# Fitting a nanobody to fluorescence recovery protein

How can a binder cover a hydrophobic patch when charged groups lie all around it? This mostly helical site on fluorescence recovery protein, from cyanobacteria, mixes leucine, methionine, alanine and valine with acids and arginines, which are costly to take out of water without a partner.

Target sequence: MQVSDVEWSQAEQTIAKAAFEKAYEREMNALIEQVRGQASTIETLKDVWQLHDFLSAKRHDMDGKYDYQYASLIFVFATLVKEGWLYLDELEGLAADKLMKVAVLSRME

Starting nanobody: EVQLVESGGGLVQAGGSLRLSCAASGFTSSSNLSGWYRQAPGKQRVVVASIVNTGSTYYPDSVKGRFTISRDNAKNTVYLQMNSLKPEDTAVYYCAKVDLGRPGSLHWGQGTQVTVSS

Modelled complex:
């Protein structure tokens, strides 16, 4: 268990914060764009309930995923890289163990 | 076509040394991150060394001081020097290379068996 007791230097904290915020902004903007698109195709009450279900699931996903605690960050970044919200090169400057863990975890099933 | 080929594994007596090599081909950009992992039977694959292109390295406590990762960029090859080998080092050793491009990519070799006896 290598999380939580791994230290994050001040340089690493700056990189982590910037990466976290950039990924969040990307996902937020994509969500807004998708909502605008789905809303434009609503024709029936069923379509309205489908949008509601999507938003409920998406909010749950984002609330759980964007957890800025240092003990969680390796797993958060691996998830964000896997889902395409963050590029691995945006974490460049992290120590070799952290960067390799993110890379390996993001390519796992 | 990216390929990683490990070599240098084999049978060695406890206290002995081995040097593993990982030759990379087919990469179109420089790799910024390389590592060695090992997997003993029935166990999960775990890191034993990693190196970033700036030269910084990582070793878990179980191998620190005994294992050394290094690179020869001219040959596109990563090495693992393993000294003072112990029976618990017995495993299949895999090299991993990460391309930090966009999109990034992770590649594994096929593995090389290291067996430390007695």
């Amino acid at each position: 268990m290598q999380v939580s007791d791994v230290e994050w230097s001040q340089a690493e904290q700056t990189i982590a914060k910037a990466a976290f915020e950039k990924a969040y902004e990307r996902e937020m903007n994509a969500l807004i764009e998708q909502v605008r698109g789905q809303a434009s195709t609503i024709e029936t009450l069923k379509d309205v309930w489908q949008l509601h279900d999507f938003l409920s699931a998406k909010r749950h996903d984002m609330d759980g995923k964007y957890d800025y605690q240092y003990a969680s960050l390796i797993f958060v970044f691996a998830t964000l890289v896997k889902e395409g919200w963050l590029y691995l090169d945006e974490l460049e400057g992290l120590a070799a163990d952290k960067l390799m863990k993110v890379a390996v975890l993001s390519r796992m099933e | 076509e990216v390929q990683l080929v490990e070599s240098g594994g084999g049978l060695v007596q406890a206290g002995g040394s081995l040097r593993l090599s990982c030759a990379a081909s087919g990469f179109t950009s420089s790799s910024n991150l390389s590592g060695w992992y090992r997997q003993a039977p029935g166990k999960q694959r775990v890191v034993v060394a990693s190196i970033v292109n700036t030269g910084s390295t990582y070793y878990p406590d179980s191998v620190k001081g005994r294992f050394t990762i290094s690179r020869d960029n001219a040959k596109n090859t990563v090495y693992l020097q393993m000294n003072s080998l112990k029976p618990e080092d017995t495993a299949v050793y895999y090299c991993a290379k990460v391309d930090l491009g966009r999109p990034g990519s992770l590649h594994w070799g096929q593995g090389t068996q290291v067996t430390v006896s007695s």

Every structure and outcome here comes from computational prediction and assessment of the interface, not from measurement. Residues are numbered sequentially along each chain, not by an antibody scheme. Each trial edits the incumbent, the best nanobody so far.

## Trial 1: Arg102→Pro/Gly104→Met

Problem: Compared with the incumbent, does Arg102→Pro/Gly104→Met improve predicted binding?

Solution: No, predicted binding declines sharply. In the binder's CDR3 loop, Arg102 forms salt bridges with target Asp89 and Glu90, while the backbone of Gly104 hydrogen-bonds to target Arg107. The variant cannot be placed reliably, and this trial alone cannot apportion the blame.

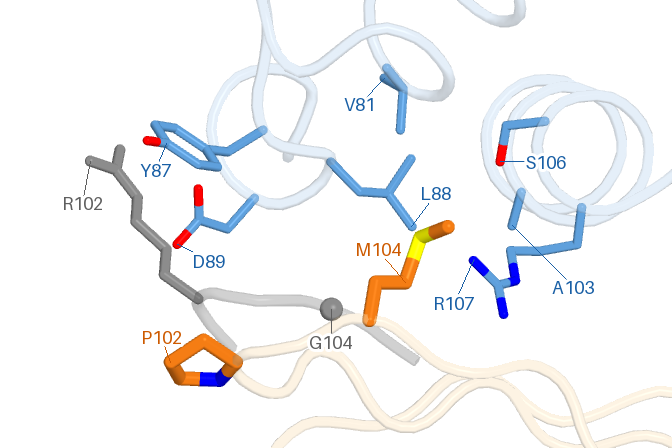
Arg102→Pro/Gly104→Met near target Tyr87, Asp89 and Arg107, with old side chains gray, new ones orange and target residues blue. In every panel, a dashed line is a polar contact in that particular model; some don't hold up in repeat predictions, and the text doesn't count them.

## Trial 2: Ser50→Trp

Problem: What is the net effect of Ser50→Trp?

Solution: A large loss in predicted binding. Ser50, in CDR2, rests against target Met100. No dependable complex emerges with tryptophan, suggesting that its rings need more room than is available.

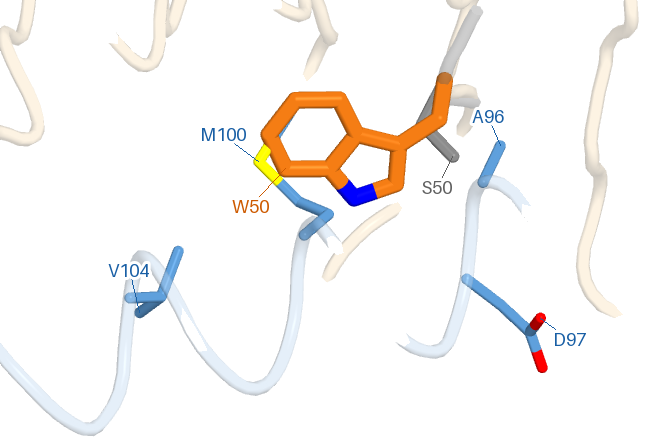
Ser50→Trp, overlaid on the earlier pose, near target Ala96, Asp97 and Met100.

## Trial 3: Val98→Tyr

Problem: Is Val98→Tyr expected to make the binder stick better?

Solution: No, modelled binding is far worse. Val98 of CDR3 contacts target Met100 and Ala103. The variant's position is uncertain, perhaps because a long ring with a polar tip fits this nonpolar spot poorly.

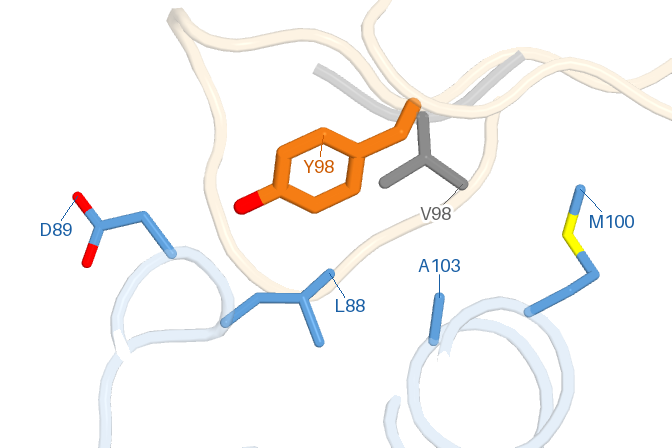
Val98→Tyr, overlaid on the earlier pose, near target Leu88, Met100 and Ala103.

## Trial 4: Asn32→Asp/Ser50→Arg

Problem: Does Asn32→Asp/Ser50→Arg improve on the incumbent?

Solution: No, predicted binding falls steeply. Asn32 of CDR1 only grazes target Glu92, and binder Ser50 meets target Met100. The variant has no trustworthy placement. Aspartate might repel the acid, or arginine might crowd the methionine.

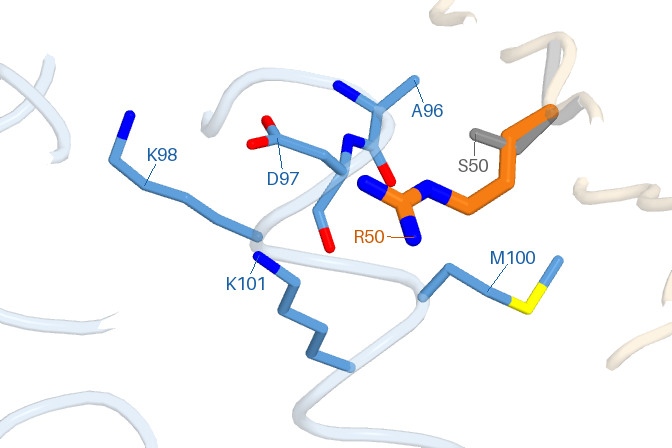
Ser50→Arg, overlaid on the earlier pose, near target Asp97, Met100 and Lys101.

## Trial 5: Arg102→Asn

Problem: What does Arg102→Asn do to binding overall?

Solution: It brings a large predicted loss. Although close to the like charge of target Arg26, binder Arg102 lies against target Tyr87 and pairs with the neighboring acids. Short, neutral asparagine cannot form those salt bridges, which probably explains why no convincing complex appears.

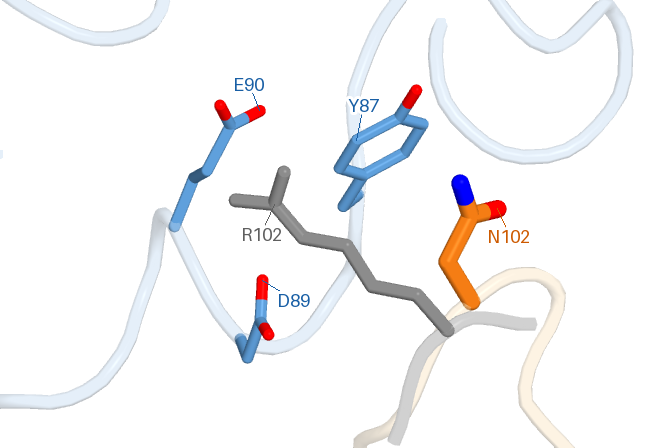
Arg102→Asn beside target Tyr87, Asp89 and Glu90.

## Trial 6: Gly104→Met

Problem: Does Gly104→Met help the binder stick?

Solution: Yes, it improves predicted binding and is carried forward. Glycine offers a backbone hydrogen bond to target Arg107, whereas methionine lays a side chain against target Leu88, Ala103 and Arg107. The added burial plausibly outweighs a lost contact between binder Tyr37 and target Val104. This also points to proline as the likely liability in trial 1.

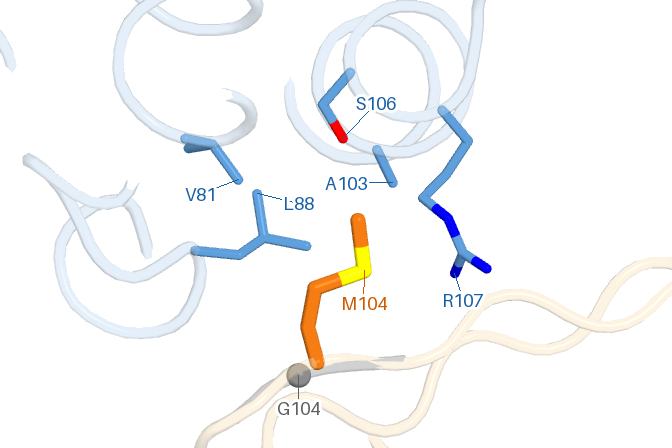
Gly104→Met among target Leu88, Ala103 and Arg107.

## Trial 7: Arg102→Lys

Problem: Does the Arg102→Lys version bind better than the incumbent?

Solution: No, computed binding declines greatly. Lysine keeps the positive charge, yet gives no reliable pose. Charge alone seems insufficient: bridging target Asp89 and Glu90 may require arginine's reach and broad guanidinium group.

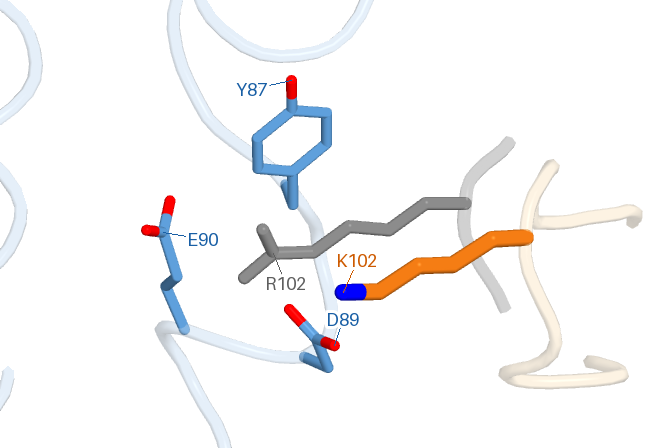
Arg102→Lys beside target Tyr87, Asp89 and Glu90.

## Trial 8: Gly35→Phe/Met104→Phe

Problem: What is the net effect of Gly35→Phe/Met104→Phe?

Solution: A heavy loss in modelled binding. Gly35 of CDR1 just brushes target Met100, while binder Met104 fits against target Leu88, Ala103 and Arg107. Either rigid ring could disrupt the fit, but the variant's geometry is too uncertain to say which.

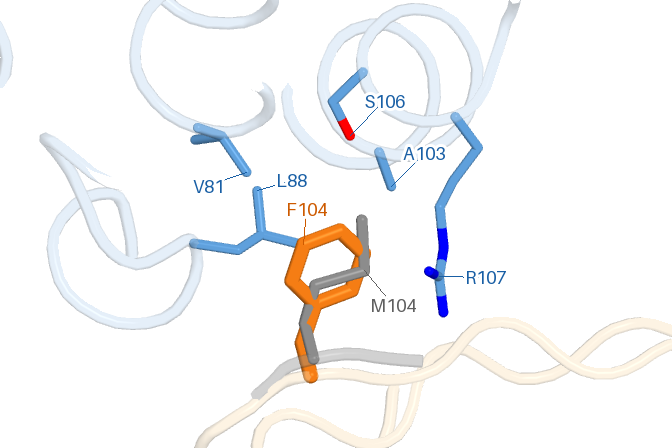
Met104→Phe among target Val81, Leu88, Ala103 and Arg107.

## Trial 9: Asn53→Tyr/Leu100→Met

Problem: Does Asn53→Tyr/Leu100→Met give a firmer hold?

Solution: Yes, predicted binding improves, and both edits are kept. Asn53 of CDR2 has no steady partner, but tyrosine reaches target Glu92, lying against it and forming a hydrogen bond. In CDR3, Met100 retains leucine's contacts with target Leu88 and Glu92 and adds target Leu99. Either edit, or both, could supply the gain.

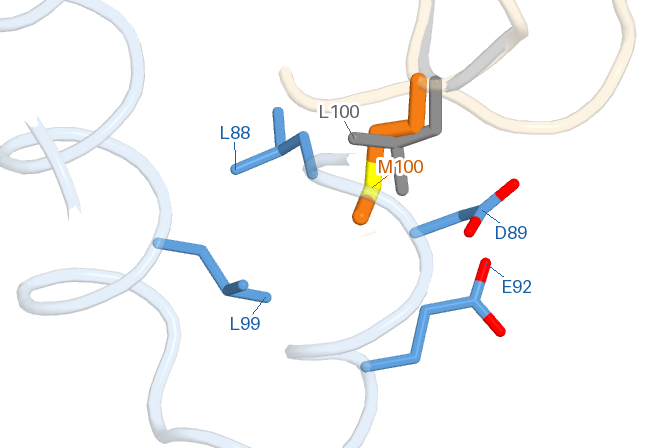
Leu100→Met near target Leu88, Glu92 and Leu99.

## Trial 10: Tyr53→Asn/Arg102→Pro

Problem: Relative to the incumbent, does Tyr53→Asn/Arg102→Pro improve binding?

Solution: No, predicted binding drops severely. The edits remove the side chains that hydrogen-bond to target Glu92 and pair with target Asp89 and Glu90, and no credible pose remains. Proline may also distort CDR3, though the effects are not separated here.

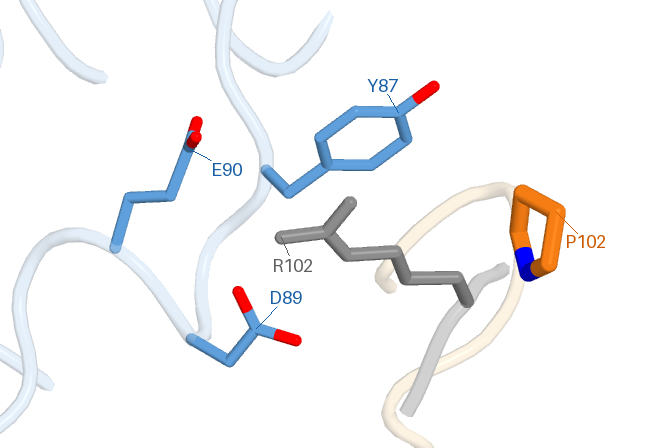
Arg102→Pro, overlaid on the earlier pose, beside target Tyr87, Asp89 and Glu90.

## Trial 11: Ser31→Lys

Problem: What net change follows Ser31→Lys?

Solution: A gain in predicted binding, making this the new incumbent. Ser31 of CDR1 scarcely reaches target Glu92. Lysine lies against that acid and forms a salt bridge, so length and complementary charge probably both help.

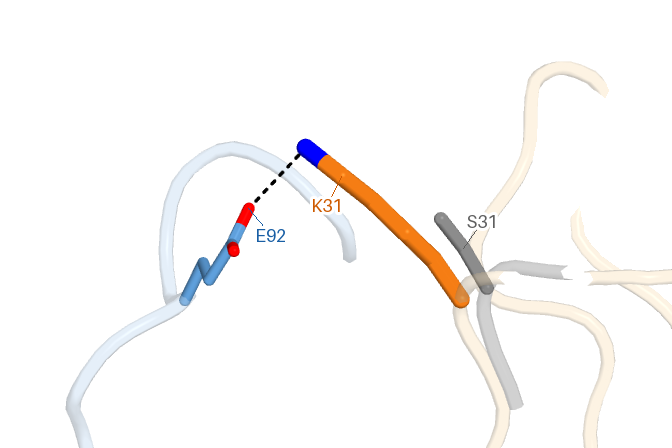
Ser31→Lys beside target Glu92.

## Trial 12: Tyr58→Leu/Arg102→Gly

Problem: Does Tyr58→Leu/Arg102→Gly make the binder stick better?

Solution: No, expected binding is much worse. Tyr58 of CDR2 leans on target Asp97, and binder Arg102 bridges target Asp89 and Glu90. The variant cannot be positioned with confidence. Losing arginine could suffice, judging by trials 5 and 7, so leucine's effect is unknown.

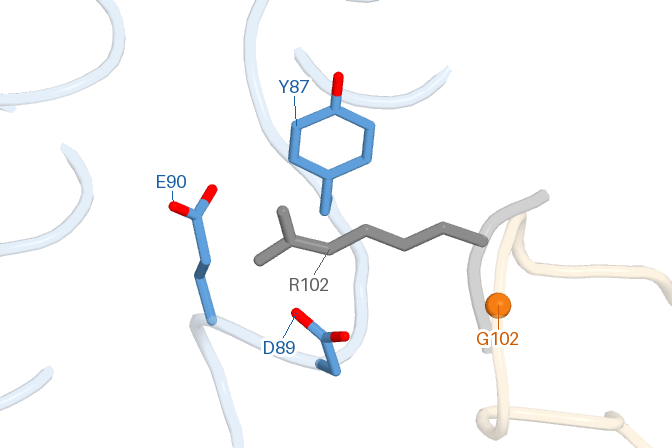
Arg102→Gly, overlaid on the earlier pose, beside target Tyr87, Asp89 and Glu90.

## Trial 13: Lys31→Tyr/Leu106→Tyr

Problem: Does Lys31→Tyr/Leu106→Tyr outperform the incumbent?

Solution: No, modelled binding declines sharply. Binder Tyr31 touches target Asp89 and hydrogen-bonds to target Glu92, but the salt bridge is gone. Tyr106 in CDR3 contacts target Val104 and Arg107, as leucine does. A backbone hydrogen bond from binder Met104 to target Arg107, present in the incumbent, also disappears. Lost charge, added bulk or both may be responsible.

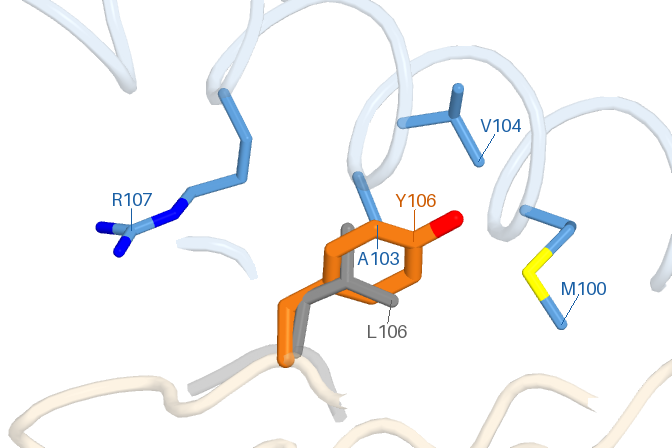
Leu106→Tyr near target Val104 and Arg107.

## Trial 14: Leu33→Tyr

Problem: On balance, what does Leu33→Tyr do?

Solution: It causes a large loss in predicted binding. Leu33 of CDR1 sits against target Leu99 and Met100, and tyrosine keeps both while adding target Ala96. Elsewhere, binder Val52 loses target Leu99, and binder Met100 gains target Asp89. These contacts do not explain so large a drop, although burying a hydroxyl might contribute.

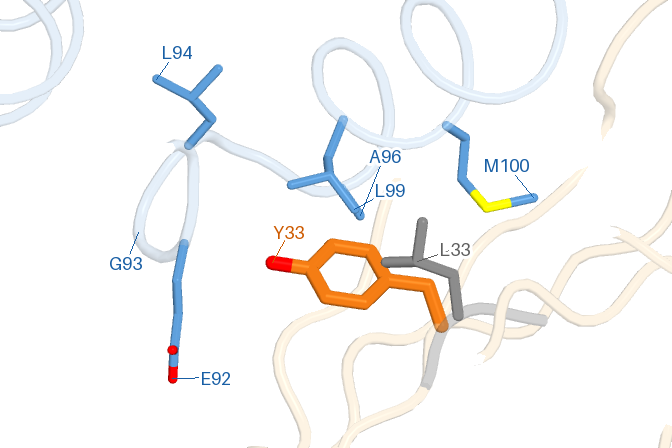
Leu33→Tyr near target Ala96, Leu99 and Met100.

## Trial 15: Thr57→Val

Problem: Does Thr57→Val tighten the binder's grip?

Solution: No, predicted binding stays roughly where it was, and the incumbent stands. Either side chain at this CDR2 position only skims target Ala96, so exchanging a hydroxyl for a methyl presumably matters little.

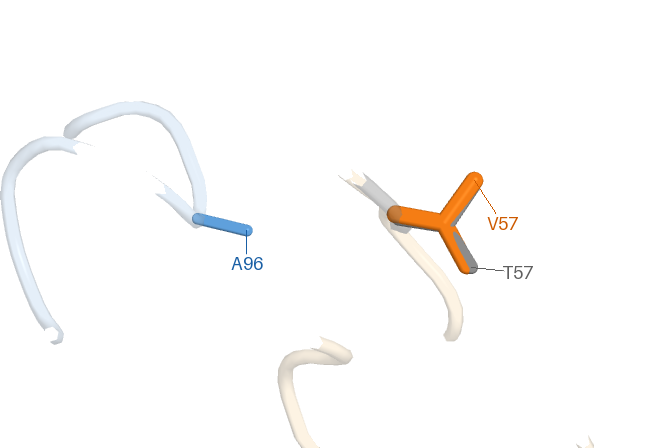
Thr57→Val near target Ala96.

## Trial 16: Val98→Tyr

Problem: Does Val98→Tyr improve binding when made in the present incumbent?

Solution: No, computed binding again falls steeply. Binder Val98 contacts target Ala103, and tyrosine leaves the complex poorly defined. The intervening edits apparently create no room for it.

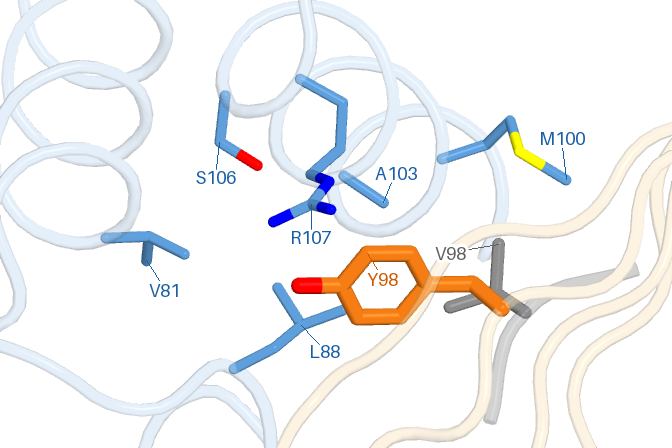
Val98→Tyr near target Leu88, Met100 and Ala103.

## The resulting design

The best design carries Ser31→Lys/Asn53→Tyr/Leu100→Met/Gly104→Met. Its predicted binding is far better than that of the start, and its interface is modelled with confidence.

Final sequence: EVQLVESGGGLVQAGGSLRLSCAASGFTSSKNLSGWYRQAPGKQRVVVASIVYTGSTYYPDSVKGRFTISRDNAKNTVYLQMNSLKPEDTAVYYCAKVDMGRPMSLHWGQGTQVTVSS

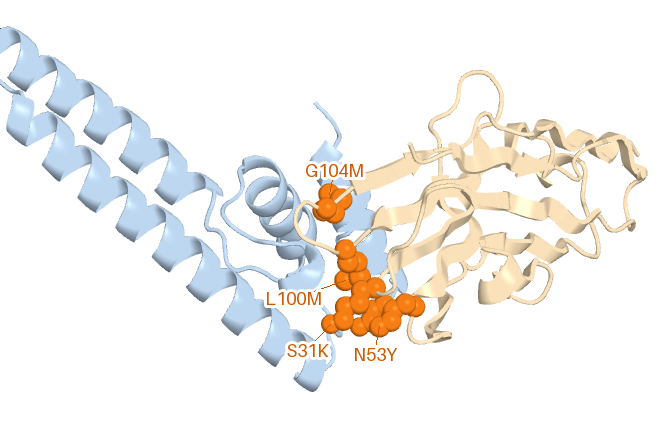
The whole final complex, with the target pale blue, the binder pale orange and side chains that differ from the start as orange spheres.

## What this target wants

Along the target's acidic stretch, the predictions favor binder Arg102 facing target Asp89 and Glu90, and binder Lys31 facing target Glu92. Binder Tyr53 and Met100 also meet that glutamate, though their benefit is shown only jointly.

Over the hydrophobic patch, they favor aliphatic side chains: binder Met104 against target Leu88 and Ala103, compact binder Val98 beside that alanine, and binder Leu33 against target Leu99 and Met100. Binder Leu106 and the framework residues Tyr37 and Trp108 complete the cover, but are not tested individually.

The predictions argue against replacing binder Arg102, even with lysine, and against tyrosine at binder positions 33 and 98 or tryptophan at 50. Rings at 31, 35, 104 and 106, and arginine at 50, fare badly only in paired edits, so those warnings are less certain.